Reading an antibody interface on an Actinocorallia cupin

The surface covered by this antibody Fv is a patch of β-strands and adjoining loops on a cupin domain-containing protein from Actinocorallia. All structures and effects described here are predictions from a model, untested by experiment.

Target sequence: MSFVVHVADAVLEASGDGTAAAVLHEAGGVERGIWEIEPGTATDIEADEIFVVIEGRATIVIEDGPTLEVGPGDVCVFDKGARTTWHVHERLRKVYQITGSGG

Starting binder: VH: EVQLQQSGPELVKPGASVKISCKASGYLFRHRLLNWMKQSPEKSLEWIGEILISEGETTDNQKFKAKATLTVDKSSSTAYMQLKSLTSEDSAVYYCARNMKAYWGQGTSVTVSS VL: DIVLTQSPASLAVSLGQRATISCRASESLDRGDIVFLQWYQQKPGQPPKVLIYAGSYLASGVPARFSGSGSGTDFSLNIHPVEEDDIAMYFCQQSRRLPYTFGGGTKLEIK

Binder residues carry H: for the heavy chain or L: for the light chain, and target residues have no prefix. Numbering is sequential along each chain. Each design is made from, and compared with, the baseline, meaning the best design so far.

1. H:H31W, H:R32T, L:R31N and L:L98W together lower predicted affinity. The model can no longer place the binder reliably. Of the four original residues, only L:R31 makes substantial contacts, lying against V61 and hydrogen bonding to the backbone of I62 and G65. Asparagine may be too short for this, though the other mutations could also be responsible.

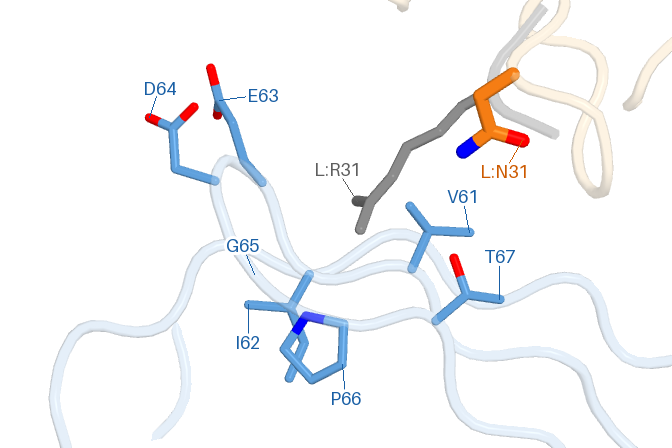
L:R31N, overlaid on the baseline pose near V61, I62 and G65, with the old side chain gray, the new one orange and target residues blue. Each close-up shows one of several predicted models, with close polar atoms joined by dashes; only those that persist from model to model count as bonds in the text.

2. With H:S54N and L:Y100F, predicted affinity is lower. H:S54 has no lasting contact, and L:Y100 only grazes T43 and R83. The variant's placement is uncertain, and these sparse contacts do not explain the loss.

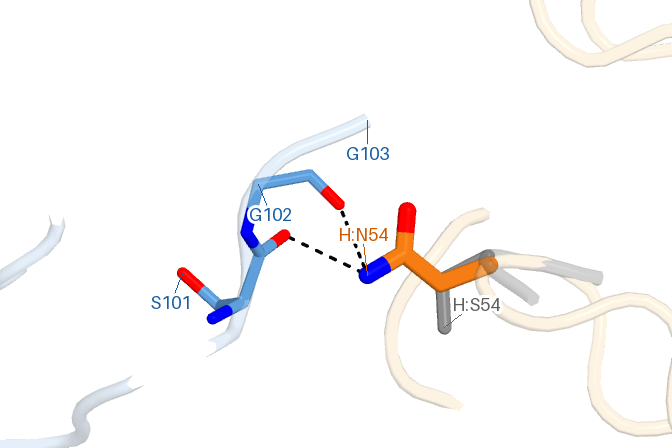
H:S54N beside target residues S101, G102 and G103.

3. The pair L:R31Y and L:Y53T gives lower predicted affinity. No dependable pose emerges. Besides removing the arginine's backbone hydrogen bonds, this design shortens the framework residue L:Y53, which rests on G40 and T41 and hydrogen bonds to the V88 backbone. Threonine probably cannot span that distance, but either change could matter.

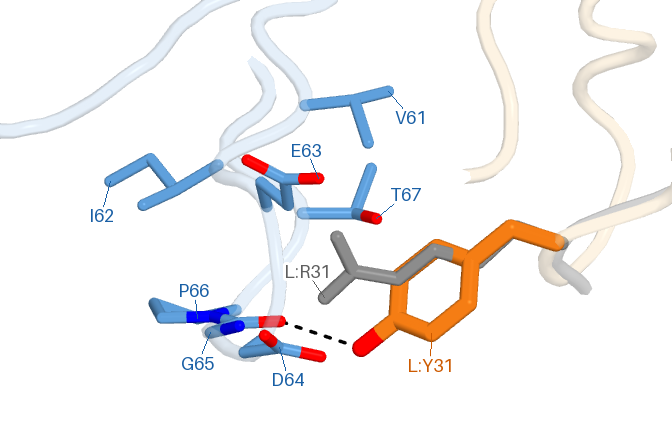
L:R31Y with the target segment from V61 to T67.

4. H:L33S alone lowers predicted affinity. The leucine, in CDR-H1, covers T43, D44 and I45, whereas the serine variant has no well-defined pose. A small polar side chain presumably leaves too little nonpolar surface against this strand.

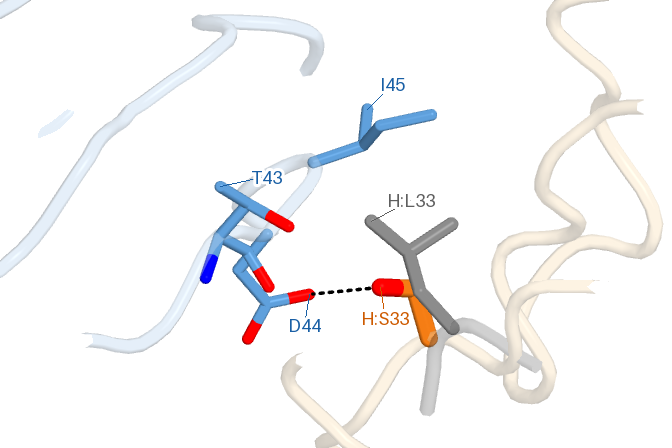
H:L33S next to T43, D44 and I45.

5. Predicted affinity also falls with L:Y57M. This CDR-L2 tyrosine lies against H89, and with methionine the binding geometry becomes uncertain. A flat ring may suit the histidine better than a flexible chain does.

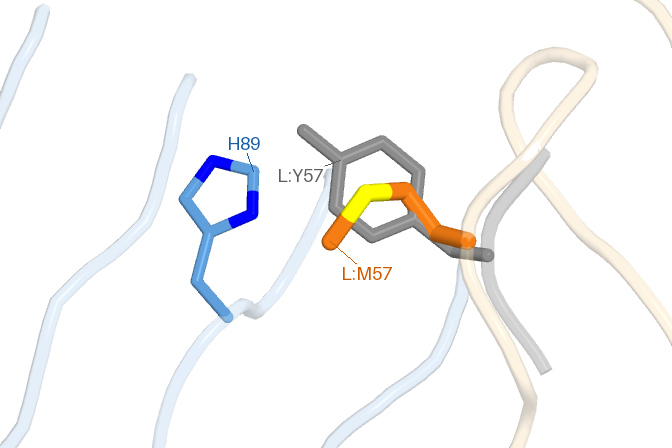
L:Y57M beside H89.

6. Combining L:F36L with L:Y100R leaves predicted affinity lower. L:F36, in CDR-L1, sits on V61 and T85, a natural site for a hydrophobic ring. Leucine might cover it less fully, and the new arginine might be repelled by R83. Without a reliable pose, both ideas remain conjecture.

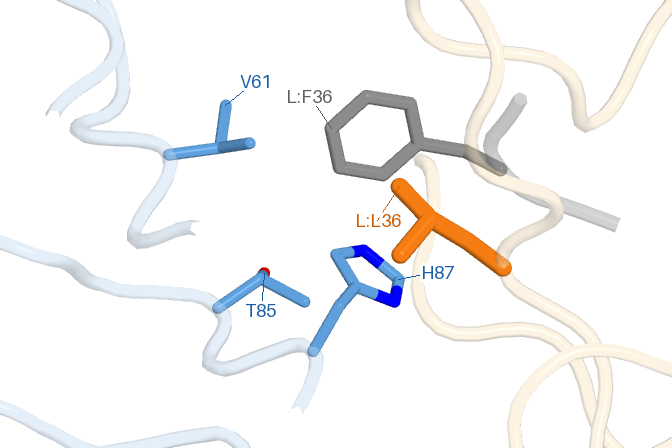
L:F36L near V61, T85 and H87.

7. For L:F36Y with L:L98S, predicted affinity is again lower. The complex is not modelled with confidence. Tyrosine adds a hydroxyl that may be awkward beside V61, while serine replaces a leucine that brushes R83. Their separate effects are unknown.

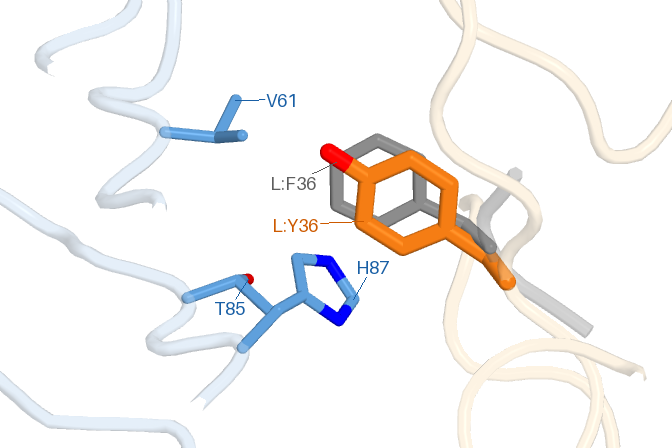
L:F36Y near V61, T85 and H87.

8. H:H31R and H:N99S raise predicted affinity, and both enter the baseline. Where histidine made only glancing contacts, H:R31 settles against A47, although it approaches the like-charged K94. In CDR-H3, H:S99 gives up the asparagine's hydrogen bond to the D17 backbone and lightly touches T41, A42 and T43. H:K101 gains contact with T41, suggesting that the loop sits better along this strand.

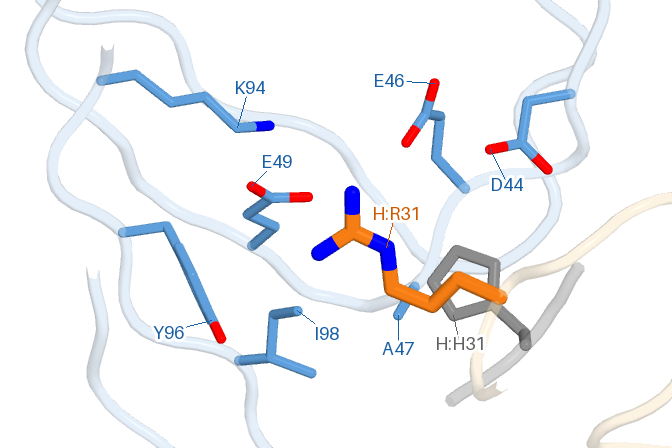
H:H31R among target residues including D44, A47 and K94.

9. Predicted affinity is much lower with H:L28M and L:Y57T. No clear pose is found. H:L28 only skims S15, V23 and E31 in this baseline, while L:Y57 still lies on H89. Losing that ring is a plausible cause, consistent with design 5, but is not isolated here.

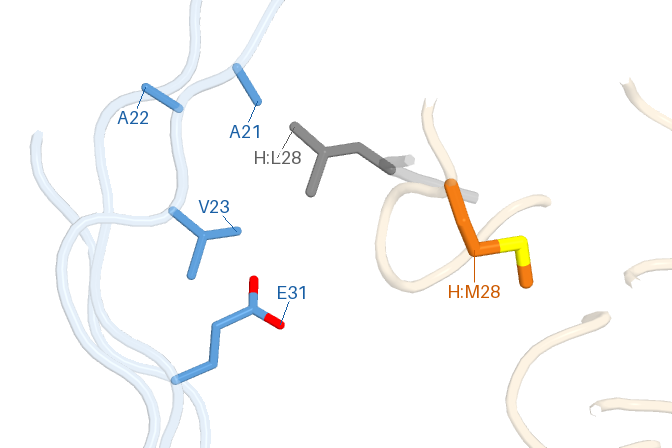
H:L28M near A21, V23 and E31.

10. H:R31Y with H:R98T yields lower predicted affinity. The tyrosine trades contact with A47 for packing and a hydrogen bond with E31. H:T98 stays faintly in touch with D17 but lacks the arginine's complementary charge. H:M100 gains T19 and A42, while H:K101 loses T41. New contacts, then, need not mean a better design.

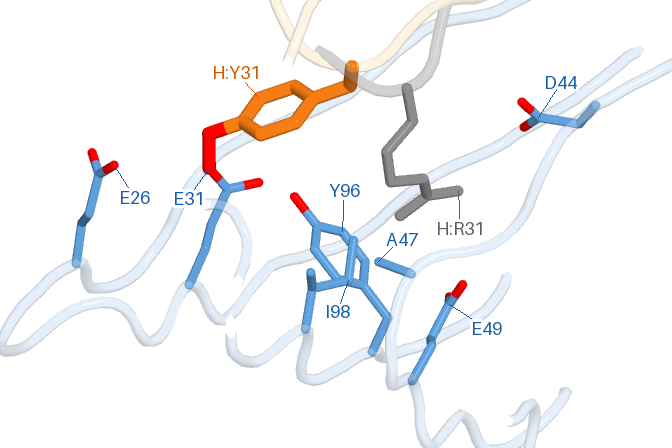
H:R31Y with E31, D44 and A47.

11. Predicted affinity is higher with H:K101R and L:G32D, which are carried forward. The lysine lay against I37, T41 and A42. Arginine keeps I37 and A42 and hydrogen bonds to the backbone of D17 and T41, as suits a guanidinium group with several donors. H:S99 now forms backbone hydrogen bonds with T43. L:D32 just reaches T67, where glycine had no steady contact. The heavy-chain change looks the likelier contributor, although the two are not separated.

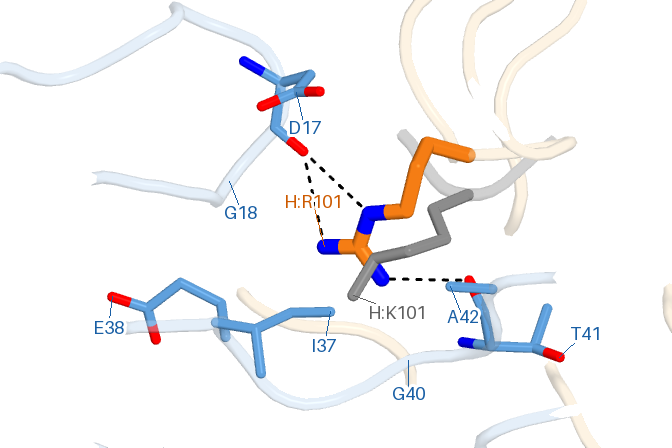
H:K101R surrounded by D17, I37, T41 and A42.

12. H:S99F and L:Y53V bring predicted affinity down. Phenylalanine loses all the serine's hydrogen bonds to T43 and finds no stable partner. Valine retains G40 and T41, but gives up the tyrosine's packing on H87 and V88 and its hydrogen bonds to H89 and the V88 backbone. Gains elsewhere, including a hydrogen bond from L:D32 to T67, apparently do not compensate.

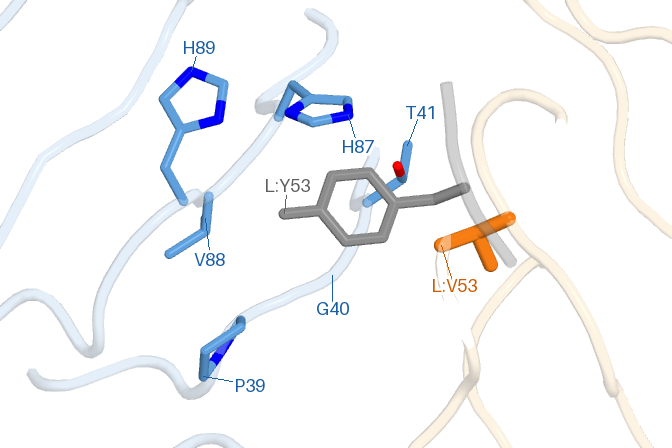
L:Y53V with G40, T41, H87, V88 and H89.

13. With H:L28P, H:A102W, L:I34V and L:A59M, predicted affinity is higher, and all four join the baseline. Proline abandons the leucine's contact with D17, and valine keeps V61 but loses T67. The two enlarged side chains reach further: H:W102 brushes T41 and T43, which alanine did not, and L:M59 rests on G40, where alanine only grazed P39. H:L33, H:S99 and H:M100 add packing on T43 or D44, while H:Y27 and H:T59 lose contacts. A closer fit along that strand may explain the gain, but no single mutation can claim it.

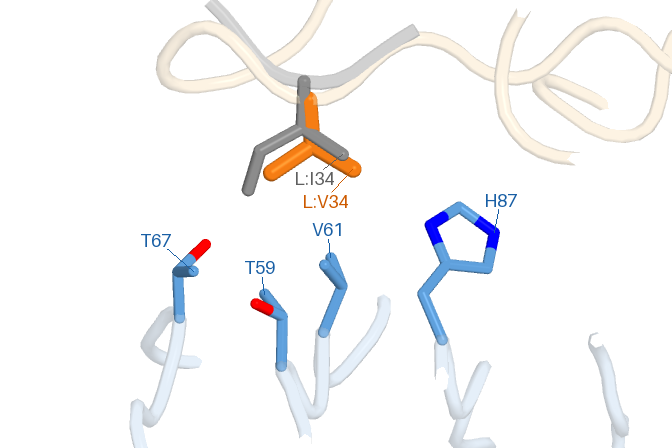
L:I34V near T59, V61, T67 and H87.

14. On its own, H:S99Y makes predicted affinity much lower. Tyrosine preserves main-chain hydrogen bonding with T43 and reaches T19, A42 and D44, but the serine's side-chain bond to the T43 backbone disappears. H:L33, H:R98 and H:R101 also lose packing on T43, D17 and G18, respectively. Together with design 12, this suggests that an aromatic ring here disturbs the fit of its neighbours.

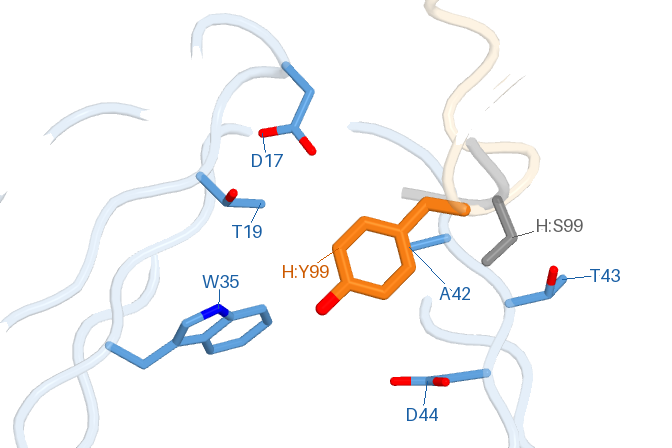
H:S99Y with T19, A42, T43 and D44.

15. Predicted affinity drops sharply with L:F36P and L:Y53I. The binder has no trustworthy placement. Two rings are removed at once, one from V61 and T85, the other from G40, T41 and H87. Isoleucine cannot supply the side-chain hydrogen bond to V88, and proline may also distort CDR-L1.

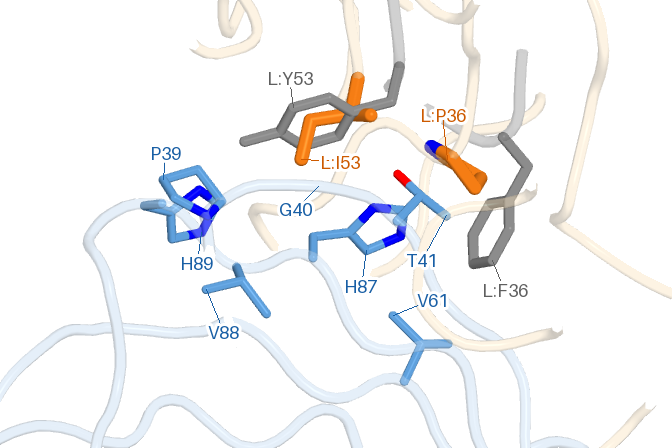
L:F36P and L:Y53I with G40, T41, V61, H87 and V88.

16. The single mutation L:S95L gives higher predicted affinity and is kept. In CDR-L3, serine had no persistent target contact, whereas leucine lightly meets T41, T43 and T85. H:W102 gains a hydrogen bond to T43, H:Y27 packs on V23 and L:V34 on H87, although H:L33, H:L52 and L:Q38 each lose a contact. Leucine may help by filling space near the threonines and repositioning its neighbours.

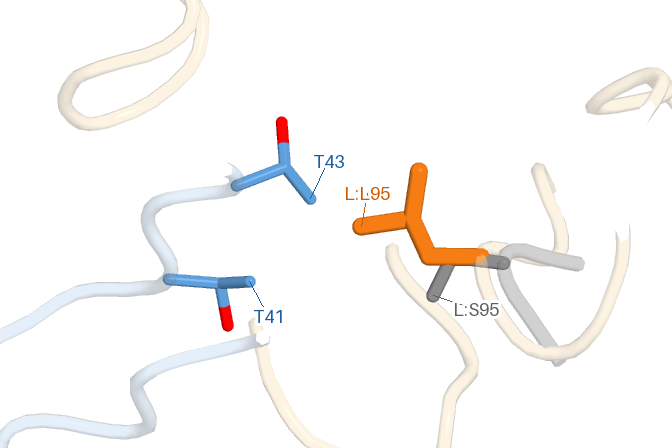
L:S95L beside T41 and T43.

17. H:Y27F, L:L95F, L:L98K and L:Y100L result in lower predicted affinity. H:F27 shifts from V23 to E13 and S15. L:F95 packs on T41, T85 and H87, but H:W102 loses its hydrogen bond to T43. L:K98 puts a positive charge beside R83, where leucine had packed, and L:L100 loses the tyrosine's faint contacts. Charge repulsion and the missing bond are both plausible causes.

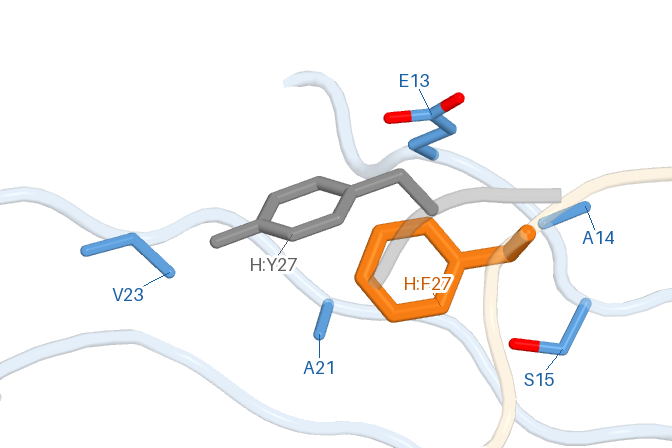
H:Y27F near E13, S15 and V23.

The best design overall is design 16, with much higher predicted affinity than the start and a confidently modelled interface. It carries H:L28P, H:H31R, H:N99S, H:K101R, H:A102W, L:G32D, L:I34V, L:A59M and L:S95L.

Final binder: VH: EVQLQQSGPELVKPGASVKISCKASGYPFRRRLLNWMKQSPEKSLEWIGEILISEGETTDNQKFKAKATLTVDKSSSTAYMQLKSLTSEDSAVYYCARSMRWYWGQGTSVTVSS VL: DIVLTQSPASLAVSLGQRATISCRASESLDRDDVVFLQWYQQKPGQPPKVLIYAGSYLMSGVPARFSGSGSGTDFSLNIHPVEEDDIAMYFCQQLRRLPYTFGGGTKLEIK

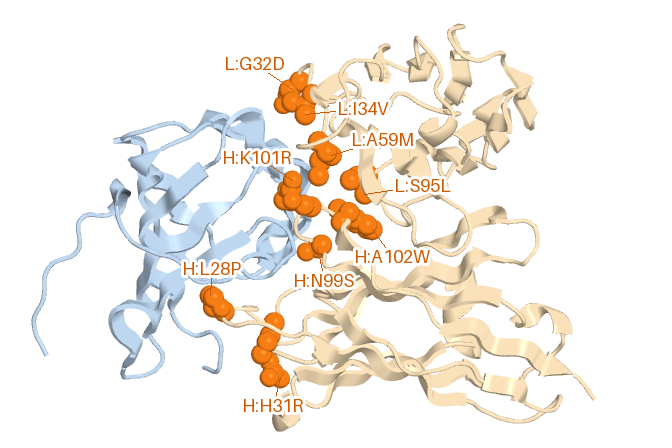
The final complex, with the target pale blue, the binder pale orange and side chains that differ from the start as orange spheres.

The predictions favor a binder whose CDR-H3 follows the T41 to D44 strand and reaches the loop around D17. That means a small hydrogen-bonding residue at H:99, arginines at H:98 and H:101 for D17 and nearby backbone carbonyls, and tryptophan at H:102 bonding to T43. Leucines suit H:33, over D44 and I45, and L:95, near the threonines. At the edge, H:E50 and H:E55 pair with R83 and K80, though neither was varied.

On the light chain, the predictions favor keeping L:R31 for the backbone around I62, L:F36 on V61 and T85, and L:Y53 between G40 and V88, with the caveat that these were only replaced alongside other mutations. They argue against aromatic bulk at H:99, serine at H:33 and removing the L:Y57 ring, and more tentatively against a positive charge next to R83.